Researcher: The target is a thioredoxin from the coral family Acroporidae, and the binder is a nanobody, both numbered sequentially along the chain.

Target sequence: MLEFEGSEKEYEHILKSYPDKLLVIDFFAEWCGPCRHMKPCLRECDEKYPEIVIVKVDVDANEAVANKENIEVMPTFIFYKNGMKLGEFSGSSKEALMNKIQEFLNDK

Starting nanobody: QVQLQESGGGLVQAGGSLRLSCAASGSLSRFDAVGWYRQAPGKQRELVAVIKSRYTAFADSVKGRFTISRDNAKNTVYLQMDSLRPEDTAVYYCNAAPSGSDGPQYWGQGTQVTVSS

The predicted pose of the binder on its target:
């Protein structure tokens, strides 16, 4: 899993840096209990799916990026492939997250 | 020093709504995390919702049914609870965590919410 800290331009660069991989952008905060609850699921997904790249974005350290993505409810997971936004999911349901990952991995 | 006082609890029928208030006294910043926890009989205290600045987070079991908001002028945080279920029955506690602390630092005395079927 990657930990992102940087500008909006650097964020946009990351979105295009992994051709043909599914990017799972995890917007979180250290004070967010539901975000911490999702850590084991994210680790499992990272190990299970070599076709994904998980990018963690701490909203307290990355306010410009969080504003760009209109983050309000956490955790929020945004899915990108080849610089294109595929969708997003907010909440701490492990099943919902894994289903979204599988959906976007199977979508051509 | 911060003192927290919850109010708005009570008895409500399943499907009903309640609004809890957490009034803070003392030097609580609008940038501090303020949350609601609940404890049902025989269970551990669990996080329900938390707010810091414009950001919010919710336990999965209440997502979509509860909302949390802050009135900085009144130094008060609200938990709007809609579509209540019997499993939402618990004592609800307000918590404030100044300086973005990982754990709670100030607790209210709690307010009982009872949802009848």
């Amino acid at each position: 899993m990657l930990e992102f800290e940087g500008s909006e331009k650097e964020y946009e660069h990351i979105l295009k840096s992994y051709p043909d991989k599914l990017l799972v952008i995890d917007f979180f905060a250290e004070w967010c209990g539901p975000c911490r609850h999702m850590k084991p699921c994210l680790r499992e997904c990272d190990e299970k799916y070599p076709e994904i790249v998980i990018v963690k974005v701490d909203v307290d350290a990355n306010e410009a990026v969080a504003n760009k993505e209109n983050i309000e409810v956490m955790p929020t997971f945004i899915f990108y492939k080849n610089g294109m936004k595929l969708g997003e999911f907010s909440g701490s349901s492990k099943e919902a997250l894994m289903n979204k990952i599988q959906e976007f991995l199977n979508d051509k | 020093q911060v003192q927290l006082q919850e109010s708005g609890g009570g008895l409500v029928q399943a499907g009903g709504s309640l609004r809890l208030s957490c009034a803070a006294s003392g030097s609580l910043s609008r940038f501090d995390a303020v949350g609601w926890y609940r404890q049902a009989p025989g269970k551990q205290r669990e996080l329900v919702a938390v707010i810091k600045s414009r950001y919010t987070a919710f336990a999965d079991s209440v997502k979509g049914r509860f909302t949390i908001s802050r009135d900085n002028a009144k130094n008060t945080v609200y938990l709007q609870m809609d579509s209540l279920r019997p499993e939402d029955t618990a004592v609800y506690y307000c918590n404030a965590a100044p300086s973005g602390s990982d754990g709670p630092q100030y607790w209210g005395q709690g307010t009982q919410v009872t949802v009848s079927s």

Where do they meet?

Modeller: The nanobody's CDR2 and nearby framework cover the target's Trp31 and Pro34, Val59 and Asp60, the stretch from Ala66 to Met74, and Ser90 to Ser93. These structures, and all effects on binding, come from prediction, not from laboratory measurement. Each round mutates the template, meaning the best design so far.

Researcher: Take methionine in place of the binder's Ala57, which rests against the target's Pro34. I claim it binds better. Agree?

Modeller: Disagree; it is predicted to bind far worse, with no reliable pose. There is probably too little room for a long side chain.

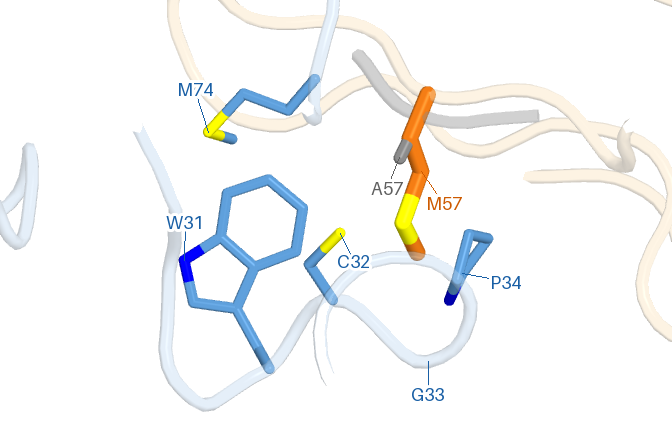
Methionine in place of Ala57 near the target's Trp31, Pro34 and Met74, with the old side chain gray, the new one orange and target residues blue. Throughout, dashed lines are the polar contacts of just the one model drawn; some don't hold up in repeat predictions, and the text doesn't count them.

Researcher: The binder's Arg54 hydrogen-bonds to the target's Asn67 and Ile71 backbone. With histidine in its place, how does binding compare?

Modeller: It is predicted to be far worse, and the complex becomes uncertain. Histidine is likely too short to reach those partners.

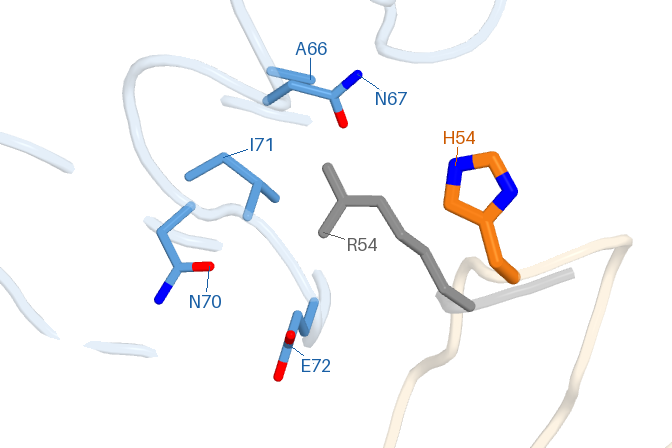
Histidine in place of Arg54, near the target's Asn67 and Ile71.

Researcher: The binder's Asp102, in CDR3, makes no lasting contact. With phenylalanine in its place, do we lose affinity?

Modeller: No, predicted affinity is about the same, so the template stays. The ring finds no partner either. Elsewhere, the binder's Leu47, Ala57 and Asp60 gain contacts with the target's Gly33, Met74 and Ser92 respectively, to no evident benefit.

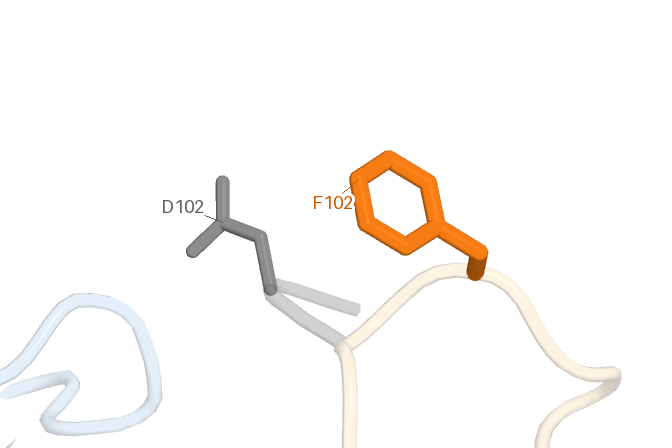
Phenylalanine in place of Asp102, with the old binder laid onto the new pose and no target residue close enough to draw.

Researcher: The binder's Ala59 grazes the target's Pro34 and Ser92. Suppose I claim valine in its place binds better.

Modeller: I disagree; the prediction is about equal. Valine only brushes the same residues, so its extra carbons seem to add little. We keep alanine.

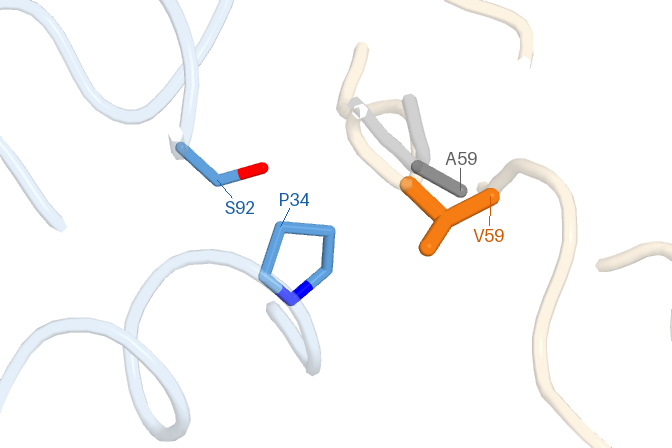
Valine in place of Ala59, beside the target's Pro34 and Ser92.

Researcher: Take tyrosine in place of the binder's Val50, which touches the target's Trp31, together with leucine in place of Arg54, the partner of Asn67 and Ile71. How does that compare?

Modeller: It is predicted to bind far worse, without a dependable pose. Leucine cannot make arginine's hydrogen bonds and tyrosine may crowd Trp31, but this round cannot separate the two effects.

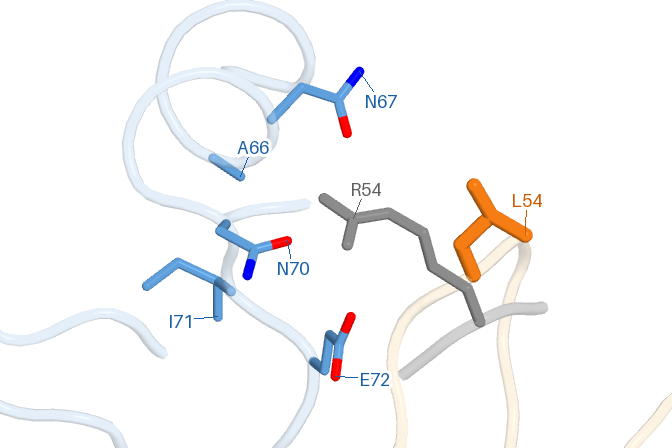
Leucine in place of Arg54, near the target's Asn67 and Ile71.

Researcher: The binder's Lys52 lies against the target's Trp31 and forms a salt bridge with the target's Asp60. Does tyrosine in its place cost affinity?

Modeller: Yes, predicted affinity falls sharply, and no clear pose emerges. Lysine offers a hydrocarbon stem to the ring and a positive tip to the acid. Tyrosine lacks that charge, a likely reason for the loss.

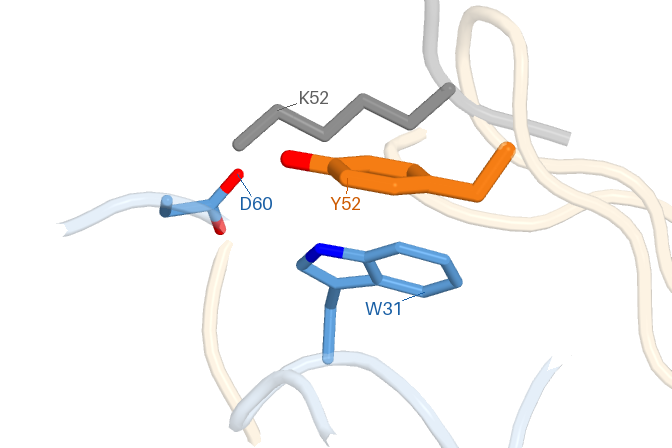
Tyrosine in place of Lys52, beside the target's Trp31 and Asp60.

Researcher: Now tryptophan in place of the binder's Phe58, and serine in place of Ala59. Both old residues skim the target's Pro34 and Ser92, and Phe58 also Val73 and Met74. Would you agree this binds better?

Modeller: No, it is modelled as far worse, with no trustworthy placement. The larger ring may not fit, though either mutation could be responsible.

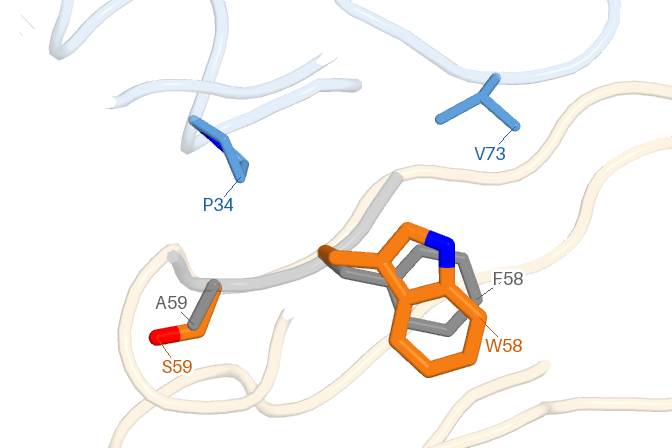
Tryptophan in place of Phe58 and serine in place of Ala59, near the target's Pro34 and Val73.

Researcher: How does tyrosine in place of the binder's Arg54 compare, at the contact with the target's Asn67 and Ile71 backbone?

Modeller: Predicted binding is far worse, and the pose is unresolved. Every replacement tried here gives up arginine's positive charge and flexible reach, which this polar patch seems to favor.

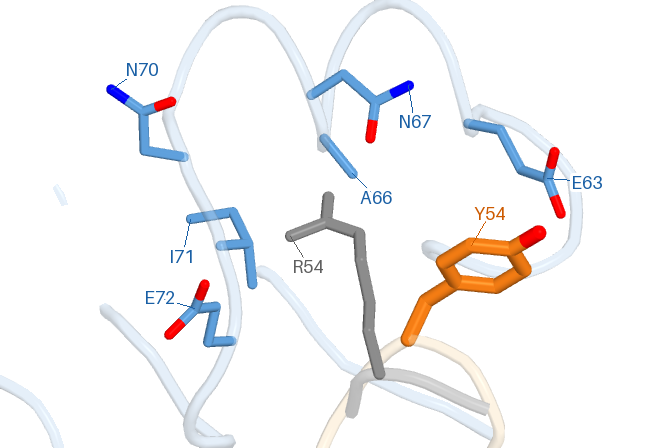
Tyrosine in place of Arg54, with the variant laid onto the earlier design's pose, near the target's Glu63, Asn67 and Ile71.

Researcher: The binder's Tyr55 nestles against the target's Trp31, Val59, Ala66, Ile71 and Met74. With arginine in its place, do we lose affinity?

Modeller: No, we are predicted to gain it, and this becomes the template. Arg55 keeps those contacts except Ala66, and hydrogen-bonds to Asn67 and the Ile71 backbone. The binder's Arg54 gives up its own bond to Ile71, while Ala57 gains contact with the target's Cys32. Arginine probably suits a site that is hydrophobic along its sides and polar at the end.

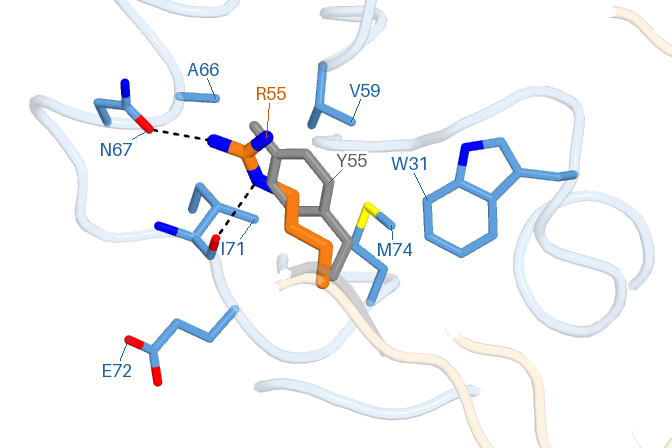
Arginine in place of Tyr55, among the target's Trp31, Val59, Asn67, Ile71 and Met74.

Researcher: Then take lysine in place of that Arg55, with its packing and its bonds to the target's Asn67 and Ile71. I claim it binds better.

Modeller: Disagree; it is predicted to be far worse, with no settled pose. Charge alone appears insufficient. Arginine's flat guanidinium group reaches farther and can bridge acceptors in a way lysine's amine may not.

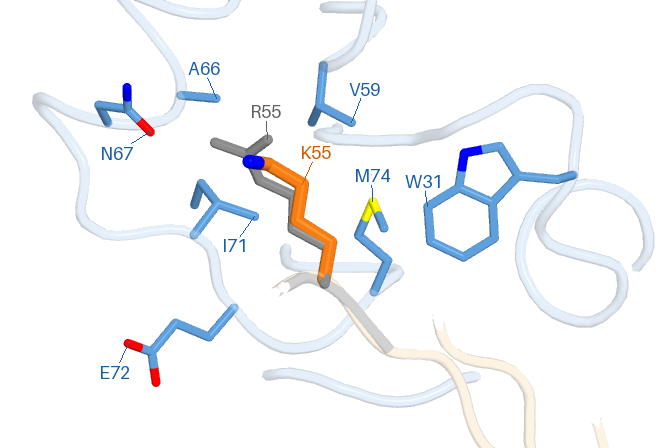
Lysine in place of Arg55, among the target's Val59, Asn67, Ile71 and Met74.

Researcher: The binder's Thr56 makes backbone-to-backbone hydrogen bonds with the target's Glu72 and Met74. How does alanine in its place compare?

Modeller: It is predicted to bind better, and joins Arg55 in the template. The backbone bonds remain, and the binder's Phe58 now settles against the target's Val73. A smaller side chain plausibly lets the chains fit more snugly.

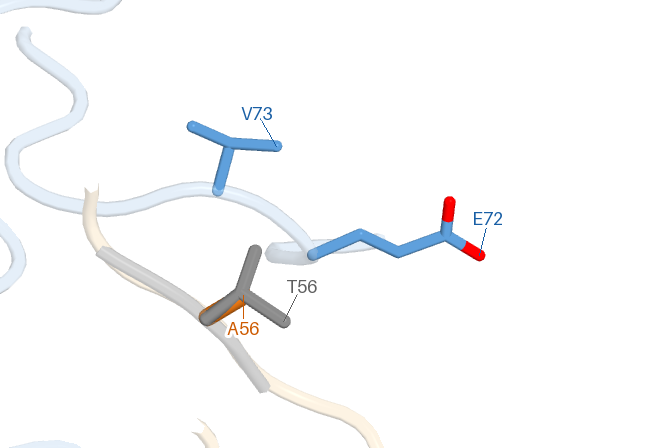
Alanine in place of Thr56, beside the target's Glu72 and Val73.

Researcher: With leucine in place of that Ala56, still the backbone partner of the target's Glu72 and Met74, do we lose affinity?

Modeller: Yes, predicted affinity falls. Leucine keeps the backbone bonds and touches the target's Val73, but the binder's Phe58 loses Val73, Arg55 stops packing against Ile71, and Lys63 against Ser90. The added bulk seems to displace its neighbours.

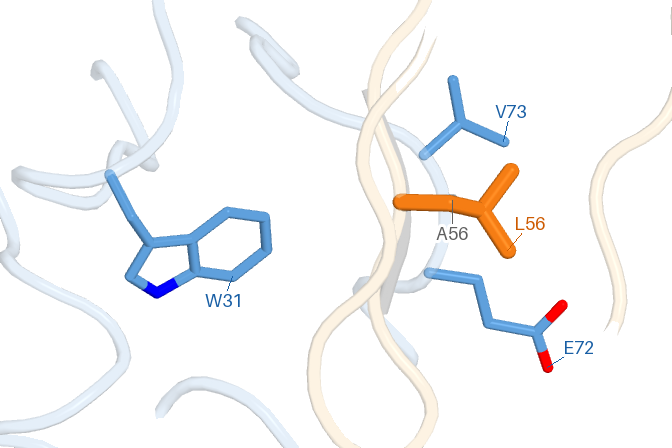
Leucine in place of Ala56, near the target's Trp31, Glu72 and Val73.

Researcher: The binder's Phe58 rests on the target's Val73. I claim histidine in its place improves binding. Agree?

Modeller: Disagree; predicted binding is far worse. Histidine leaves Val73 and only brushes Pro34 and Met74, although the binder's Asp60 gains contact with the target's Ser92. A smaller, more polar ring probably covers this hydrophobic spot poorly.

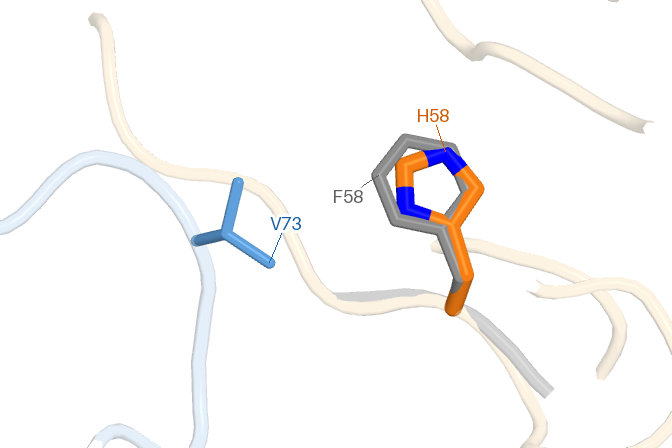
Histidine in place of Phe58, near the target's Val73.

Researcher: In the binder's CDR1, take proline in place of Asp32, which has no stable contact, and leucine in place of Ala33, which touches the target's Trp31. How does that compare?

Modeller: The pair is predicted to bind better, and both enter the template. Pro32 stays clear of the target, while Leu33 lies against Trp31 and the binder's Arg55 loses touch with that ring. Leucine may cover it more fully, and proline may stiffen the loop, but neither can be credited alone.

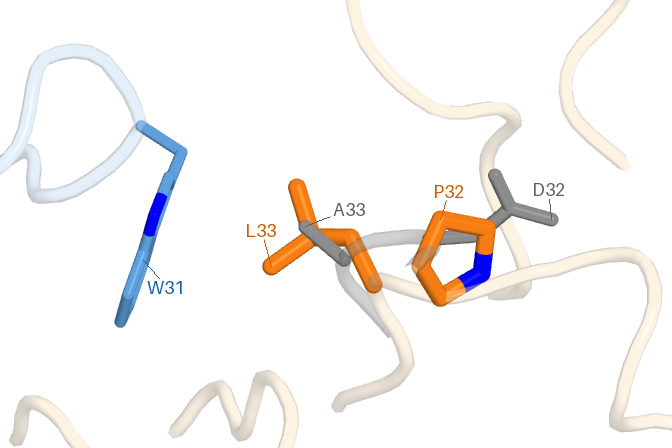
Proline in place of Asp32 and leucine in place of Ala33, near the target's Trp31.

Researcher: The binder's Ala57 now touches the target's Cys32 and Pro34. Does tyrosine in its place cost affinity?

Modeller: Yes, a great deal in the prediction. Tyrosine keeps both contacts and adds Trp31, but the binder's Leu47 loses Pro34. Together with the methionine result, this suggests a tight space where bulk disturbs the surrounding fit.

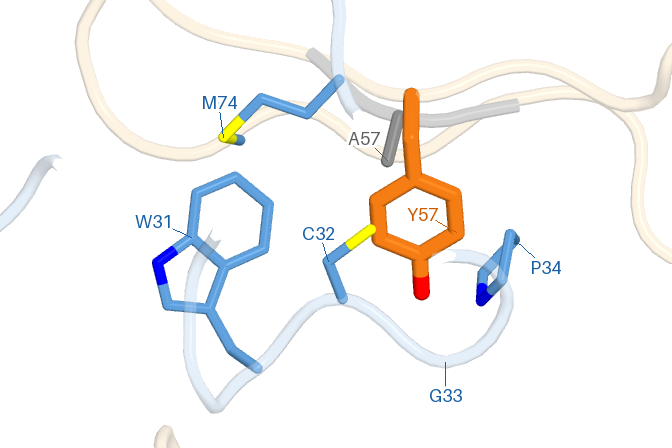
Tyrosine in place of Ala57, beside the target's Trp31, Cys32 and Pro34.

Researcher: The binder's Val34 has no persistent target contact. I claim leucine in its place binds better.

Modeller: Disagree; it is predicted to be about equal. Leucine does not engage the target either, so little seems to change, and valine stays.

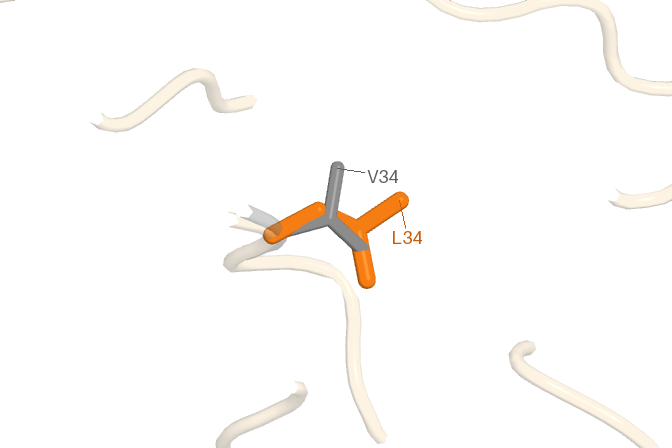
Leucine in place of Val34, with no target residue close enough to draw.

Researcher: And how does tryptophan in place of the binder's Val50, against the target's Trp31, compare?

Modeller: It is predicted to bind far worse, with no convincing pose. A large ring probably cannot fit where valine does, which is also consistent with the earlier pair containing tyrosine here.

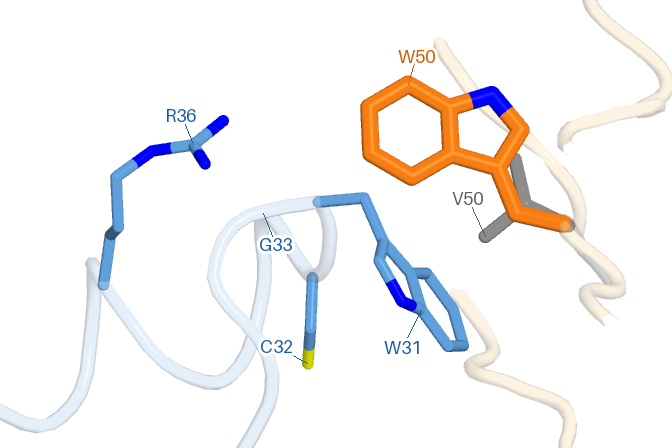
Tryptophan in place of Val50, near the target's Trp31, Cys32, Gly33 and Arg36.

Researcher: Which design is best overall?

Modeller: The one carrying Pro32, Leu33, Arg55 and Ala56. It is predicted to bind far better than the start, with moderate confidence in the interface. In this model, Arg55 also forms a salt bridge with the target's Glu63.

Final nanobody: QVQLQESGGGLVQAGGSLRLSCAASGSLSRFPLVGWYRQAPGKQRELVAVIKSRRAAFADSVKGRFTISRDNAKNTVYLQMDSLRPEDTAVYYCNAAPSGSDGPQYWGQGTQVTVSS

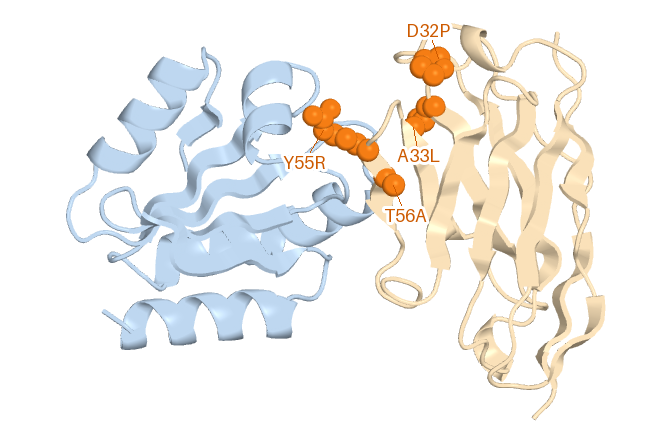
The final complex, with the target pale blue, the binder pale orange and side chains that differ from the start as orange spheres.

Researcher: So what does this target want from a binder?

Modeller: The predictions favor a close-fitting CDR2. Around the target's Trp31, they favor the binder's compact Val50, Lys52 reaching to the target's Asp60, and Leu33, tested only alongside Pro32. They favor arginines at binder positions 54 and 55, both bonding to the target's Asn67, with Arg55 also covering Val59, Ile71 and Met74. Small side chains suit binder position 56, whose backbone pairs with the target's Glu72 and Met74, and position 57, against Cys32 and Pro34. Phenylalanine at binder position 58 suits the target's Val73.

The mutations tried at binder positions 34 and 102, and valine at 59, make little predicted difference. The predictions argue against bulk at 50, 56 and 57, a polar ring at 58, losing the charge at 52, and replacing either arginine, even with lysine at 55.